The target is the peroxisomal membrane protein PEX16 from Malassezia.

Target sequence: MSKPAVPTPAEKRSLVDEVLGAFRHVPPSKTLDHVGRFLSTWSGTDKSLMTVQYSSKAVVGVLLFLQGVRARLNLSTVGKTPSGVAPLLKLADLIGDARILYRIWGLLPMIQWLITIERTPPPTKLLLQIERIQAWSMVAYCPMEAIAYLGYHKVLNVSTDAQNWLWKHALRLWLLYIVLQFVHLIEDNRLLRLRTKALERSRGHPQPRVVKGSTEPSAPLSEDQQVTRRMWDEIRERKTSTGRCRAA

Starting binder sequence: LFRIRREAQRAFFDSMGQTIELRRQIRKPRPKGNPRSVPRLLRRQLRIAVQTLSQLFALLERA

All structures and outcomes here are computed predictions, not experimental measurements.

## Round 1: Position 23

Does R23Q improve predicted binding, or is it a liability? It is a liability, so the starting design remains the incumbent. In the binder's first helix, R23 lies against target E131 and H184 and hydrogen-bonds to Q134 and Q181. The shorter, uncharged glutamine only grazes this polar patch, and the lost bonds probably explain the setback.

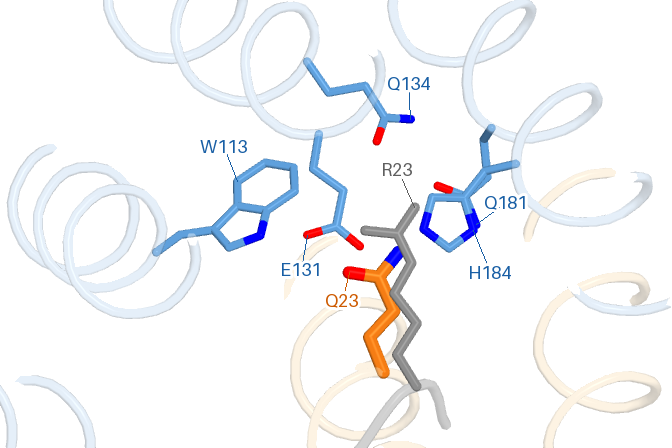
R23Q near target E131, Q134, Q181 and H184, with the old side chain gray, the new one orange and target residues blue. In every panel, a dashed line is a polar contact in that particular model; a bond that most other predictions lack is treated as absent in the text.

## Round 2: First helix, loop and second helix

Where does M16A/G17Q/P29A/P39R stand against the incumbent in predicted binding? About level, and it is not kept. Alanine at 16 retains target M138 but loses M110 and Y177, while the other new side chains add little. The binder shifts and its F13 and I20 meet target M110, perhaps compensating.

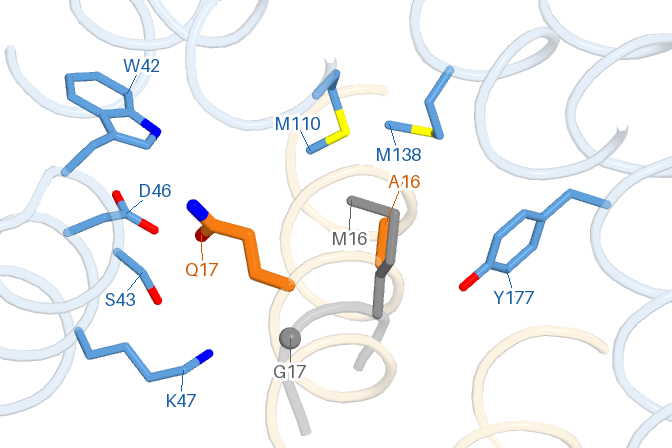
M16A and G17Q with target S43, K47, M110, M138 and Y177.

## Round 3: Positions 9, 13, 20 and 35

Is Q9H/F13W/I20R/P35D expected to increase affinity? Yes, and it becomes the incumbent. Binder H9 trades glutamine's contact with target E145 for a hydrogen bond to Y141 and packing against W167. The larger ring at 13 keeps target R103, Y141 and C142 and adds G106 and M110. Binder R20 rests on target W113, as isoleucine did. On the second helix, D35 forms a salt bridge with target R195, where proline had no lasting contact. The credit cannot be divided among the changes.

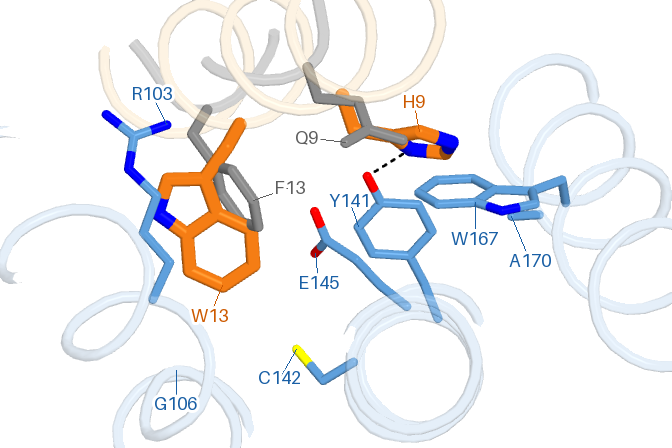
F13W and Q9H with target R103, G106, Y141, C142, E145 and W167.

## Round 4: Positions 6, 12, 23 and 32

Were the binder to carry R6L/F12E/R23T/K32H, how would it fare? Far worse than the incumbent, by prediction. Binder F12 sits against target M138, W174 and Y177; glutamate keeps only W174 and brings a charge into hydrophobic surroundings. Threonine at 23 loses the hydrogen bonds to target Q134 and Q181. Either could be costly. Binder L6 still meets target I100, and position 32 stays off the interface.

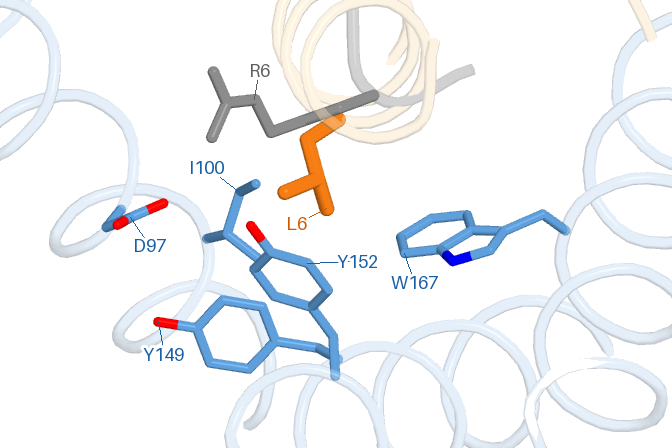
R6L with target D97, I100 and Y149.

## Round 5: Both helices

Is F2M/R10F/A49V/L56M predicted to be favourable or unfavourable for binding? Neither, so the incumbent stays. Phenylalanine at 10 removes a positive charge beside target R99 and spreads across G96, R99, I100 and R103. However, binder M2 keeps only Y152 of its aromatic partners, and binder H9 loses its bond to Y141. Valine at 49 trades target F182 for Q181, while M56 preserves leucine's contacts. Gains and losses may cancel.

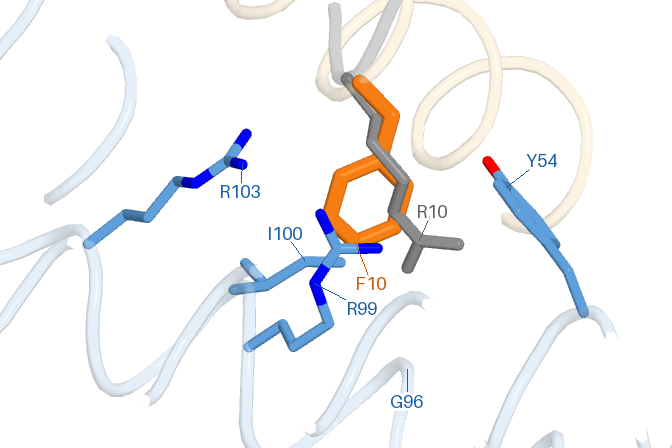
R10F with target G96, R99, I100 and R103.

## Round 6: Position 10

Does R10N help predicted binding or hinder it? It helps, and is carried forward. Arginine held its positive charge close to target R99. Neutral asparagine rests against R99 and hydrogen-bonds to R103 and the backbone of G96. This lone change probably works by replacing repulsion with well-placed polar contacts.

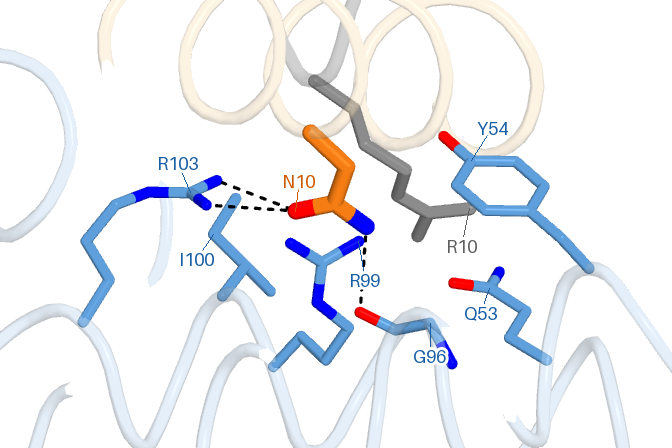
R10N with target G96, R99 and R103.

## Round 7: First helix and loop

Where does F2A/R20F/P29Q/P31E stand in predicted binding? Level with the incumbent, which stays. Alanine at 2 loses target Y149 but keeps Y152, and phenylalanine at 20 takes over arginine's contact with W113. In the binder's loop, Q29 stays clear and E31 only brushes target R238. Neither the ring at 2 nor the charge at 20 seems essential.

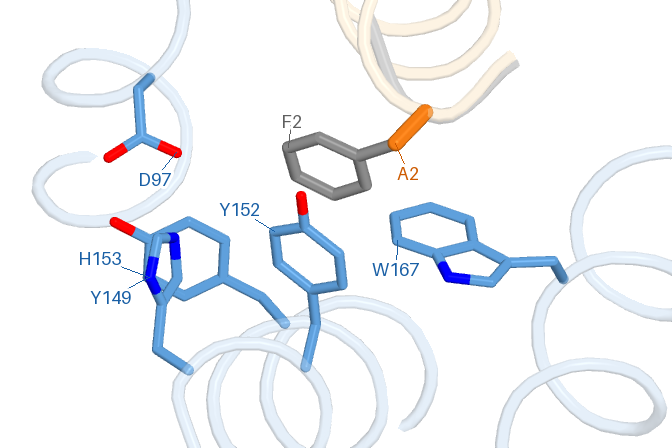
F2A with target Y149, Y152 and W167.

## Round 8: Positions 10, 20, 35 and 46

Is N10I/R20H/D35N/L46F expected to raise affinity? No, a decrease is expected, and it is dropped. Isoleucine at 10 touches target G96 but cannot make asparagine's hydrogen bonds, and neutral N35 gives up the salt bridge to target R195. These losses may outweigh a new bond from binder H20 to target Y177. Phenylalanine at 46 meets target F182 and L185, just as leucine did.

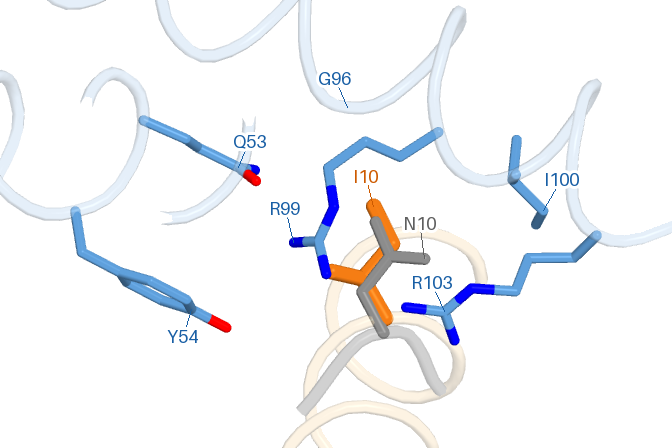
N10I with target G96, R99 and R103.

## Round 9: Positions 2, 6, 13 and 31

How would a binder carrying F2H/R6V/W13Y/P31A fare? Likely on par with the incumbent, so it is not adopted. Valine at 6 loses salt bridges to target D93 and D97, although binder H2 now hydrogen-bonds to D97. Tyrosine at 13 keeps only target R103 from tryptophan's broad pocket, and position 31 remains free. The contacts do not explain why so much loss costs so little.

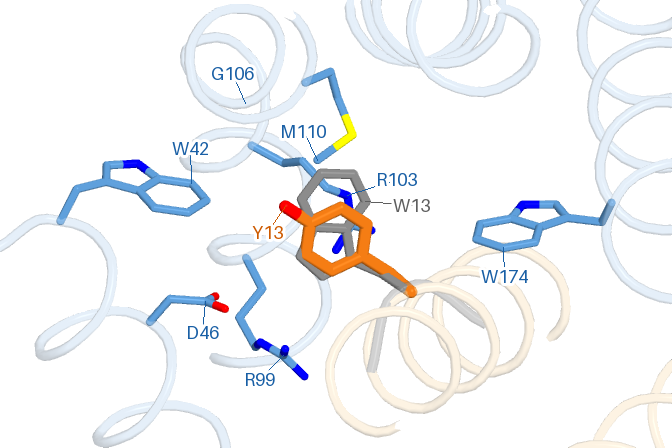
W13Y with target W42, D46, R103, G106 and M110.

## Round 10: Positions 2, 6, 10 and 60

Is F2W/R6H/N10W/L60M favourable or unfavourable for predicted binding? Unfavourable, and the incumbent stands. Tryptophan at 10 leans on target D46, R99 and R103 without asparagine's hydrogen bonds. Binder H6 loses the salt bridges to target D93 and D97, W2 loses target Y149, and M60 remains peripheral. Since round 9 tolerates losing those bridges, position 10 is a plausible cause, though it is not isolated.

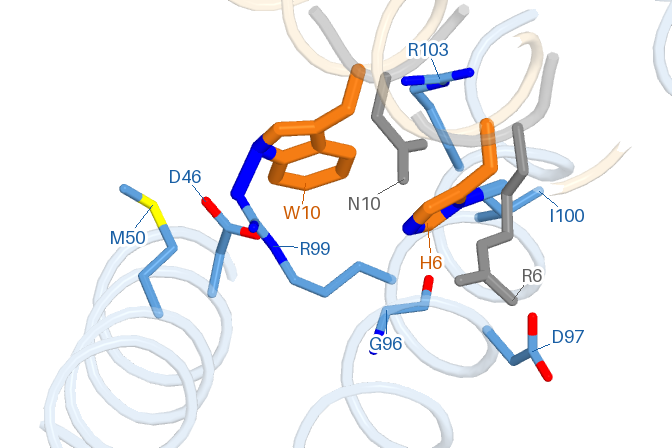
N10W and R6H with target D46, G96, D97, R99 and R103.

## Round 11: Positions 14, 23, 29 and 49

Does D14E/R23D/P29G/A49I improve modelled binding, or is it a liability? It is a liability and is set aside. Aspartate at 23 still bonds to target Q181, but loses Q134 and puts a negative charge near E131 and D188, suggesting repulsion. The rest looks milder: binder E14 preserves the links to target Y54 and R99, I49 adds target Q181 and L185, and G29 stays clear.

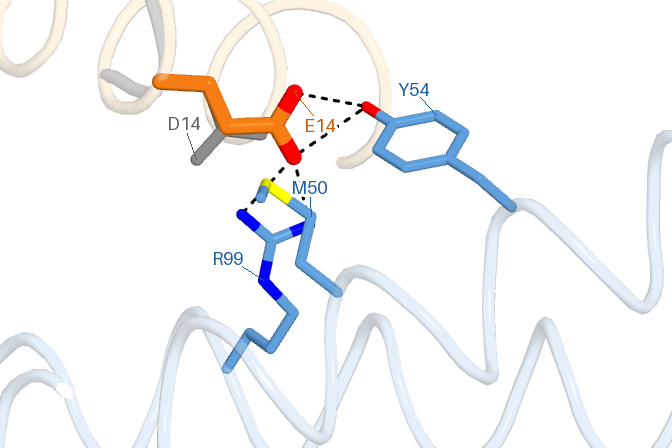
D14E with target M50, Y54 and R99.

## Round 12: Positions 2, 13, 42 and 45

Where does F2H/W13Y/L42R/Q45A stand in predicted binding? Far behind the incumbent, which stays. Binder H2 and Y13 again have fewer packing partners, but both appear in the neutral round 9, so suspicion falls on the second helix. Arginine at 42 leaves leucine's contact with target D188 and, despite bonding to N189, brings its charge near R193. Alanine at 45 loses the hydrogen bond to target Q181 and most of its contact with L185.

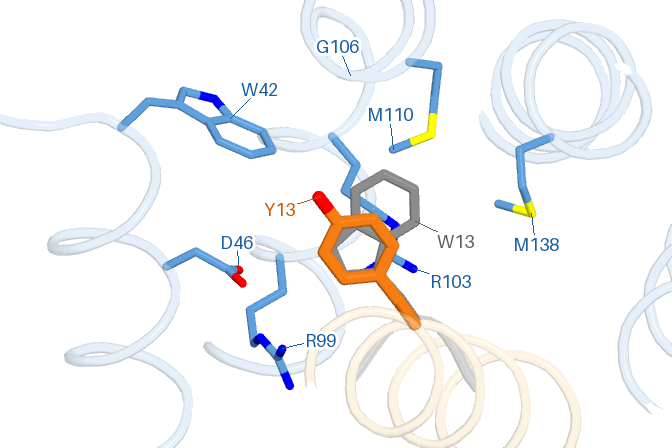
W13Y with target W42, R103, M110 and M138.

## Round 13: Positions 23, 30, 52 and 63

Is R23Q/R30Q/T52M/A63Q expected to increase affinity? Yes, and this is the new incumbent. Methionine at 52 keeps threonine's contacts with target W174 and I178 and extends to Y177, a good match for a flexible, hydrophobic side chain. Binder Q30 preserves a backbone hydrogen bond to target R238, and Q63 skims target L171. Binder Q23 keeps target H184 but again loses the bonds to Q134 and Q181. Because R23Q alone hurts in round 1, its companions or the altered background may offset it.

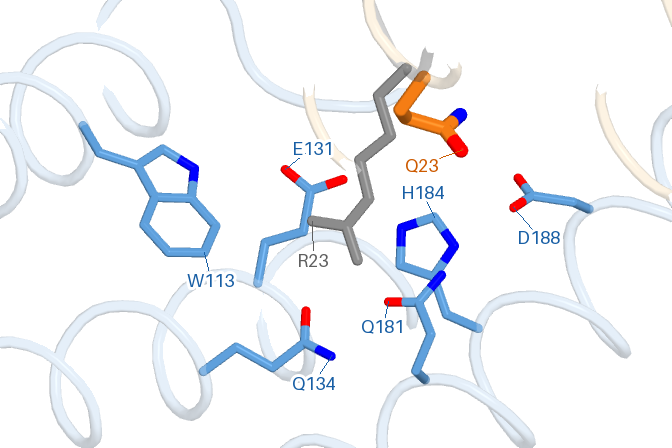
R23Q with target E131, Q134, Q181 and H184.

## Round 14: Positions 2, 28, 29 and 35

Were the binder to carry F2M/K28E/P29V/D35Y, how would it fare? Likely on par with the incumbent, so it is not retained. Tyrosine at 35 exchanges the salt bridge for packing against target L192, R195 and L199, apparently a fair trade. Binder M2 loses target Y149 but keeps Y152 and W167. Loop positions 28 and 29 stay off the target.

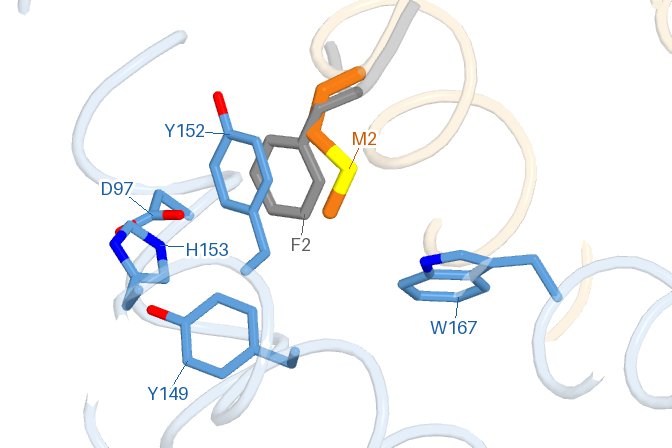
F2M with target Y149, Y152 and W167.

## Round 15: Position 25

Is Q25R predicted to be favourable or unfavourable for binding? It looks neutral and is not kept. Neither side chain makes lasting contact from this spot on the binder's first helix, so the added charge presumably has no partner.

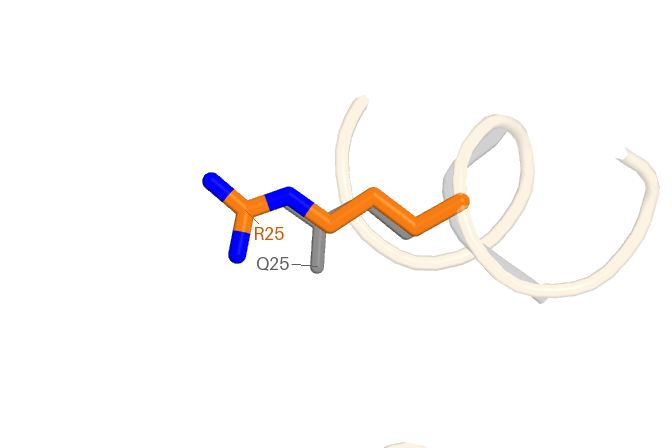
Q25R, with no target residue close enough to be drawn.

## Round 16: Positions 6, 11, 16 and 35

Does R6Q/A11P/M16A/D35E strengthen predicted binding or weaken it? It weakens it, and is discarded. Binder Q6 and E35 lose the salt bridges to target D93 and R195, respectively, and A16 loses target M110 and M138. Proline at 11 hardly reaches target Y54 and may strain the binder's helix. Earlier rounds tolerate changes at 6, 16 and 35, so the proline or the accumulated losses may be responsible.

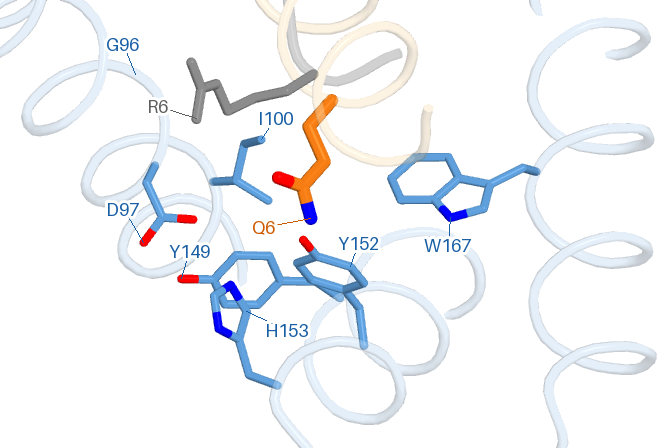
R6Q with target G96, D97, I100 and W167.

## What this target wants

The best design is the round 13 incumbent, carrying Q9H/R10N/F13W/I20R/R23Q/R30Q/P35D/T52M/A63Q. It is predicted to bind far better than the start, with a confidently modelled interface.

Final binder sequence: LFRIRREAHNAFWDSMGQTRELQRQIRKPQPKGNDRSVPRLLRRQLRIAVQMLSQLFALLERQ

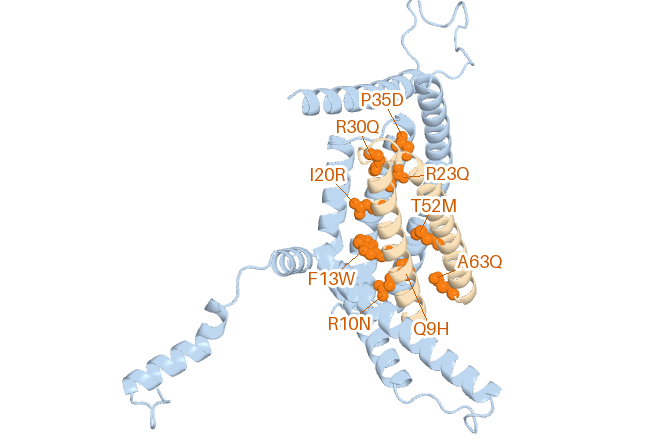
The final complex, with the target pale blue, the binder pale orange and side chains that differ from the start as orange spheres.

The predictions favor a hydrophobic core spanning both binder helices. F12, W13 and M16 cover the target around M110, Y141 and W174, while L46, M52, L53 and L56 follow the surface from L171 to L185. Smaller residues at 13 and 16 are tolerated in some combinations.

Around that core, they favor matched polar groups. The clearest case is a small, neutral hydrogen-bonding residue at binder position 10, facing target G96 and R103. The best design also pairs H9 with target Y141 and Q45 with target Q181, and places acids at 14 and 35 opposite target R99 and R195, though tyrosine also serves at 35. At 23, the only isolated comparison favors arginine over the glutamine finally carried. Positions 2, 20, 25 and 29 appear permissive.

The predictions argue against positive charge at 10 or 42, acids at 12 or 23, proline at 11 and trimming Q45 to alanine. Except at position 10, these warnings come from combined changes and remain inferences.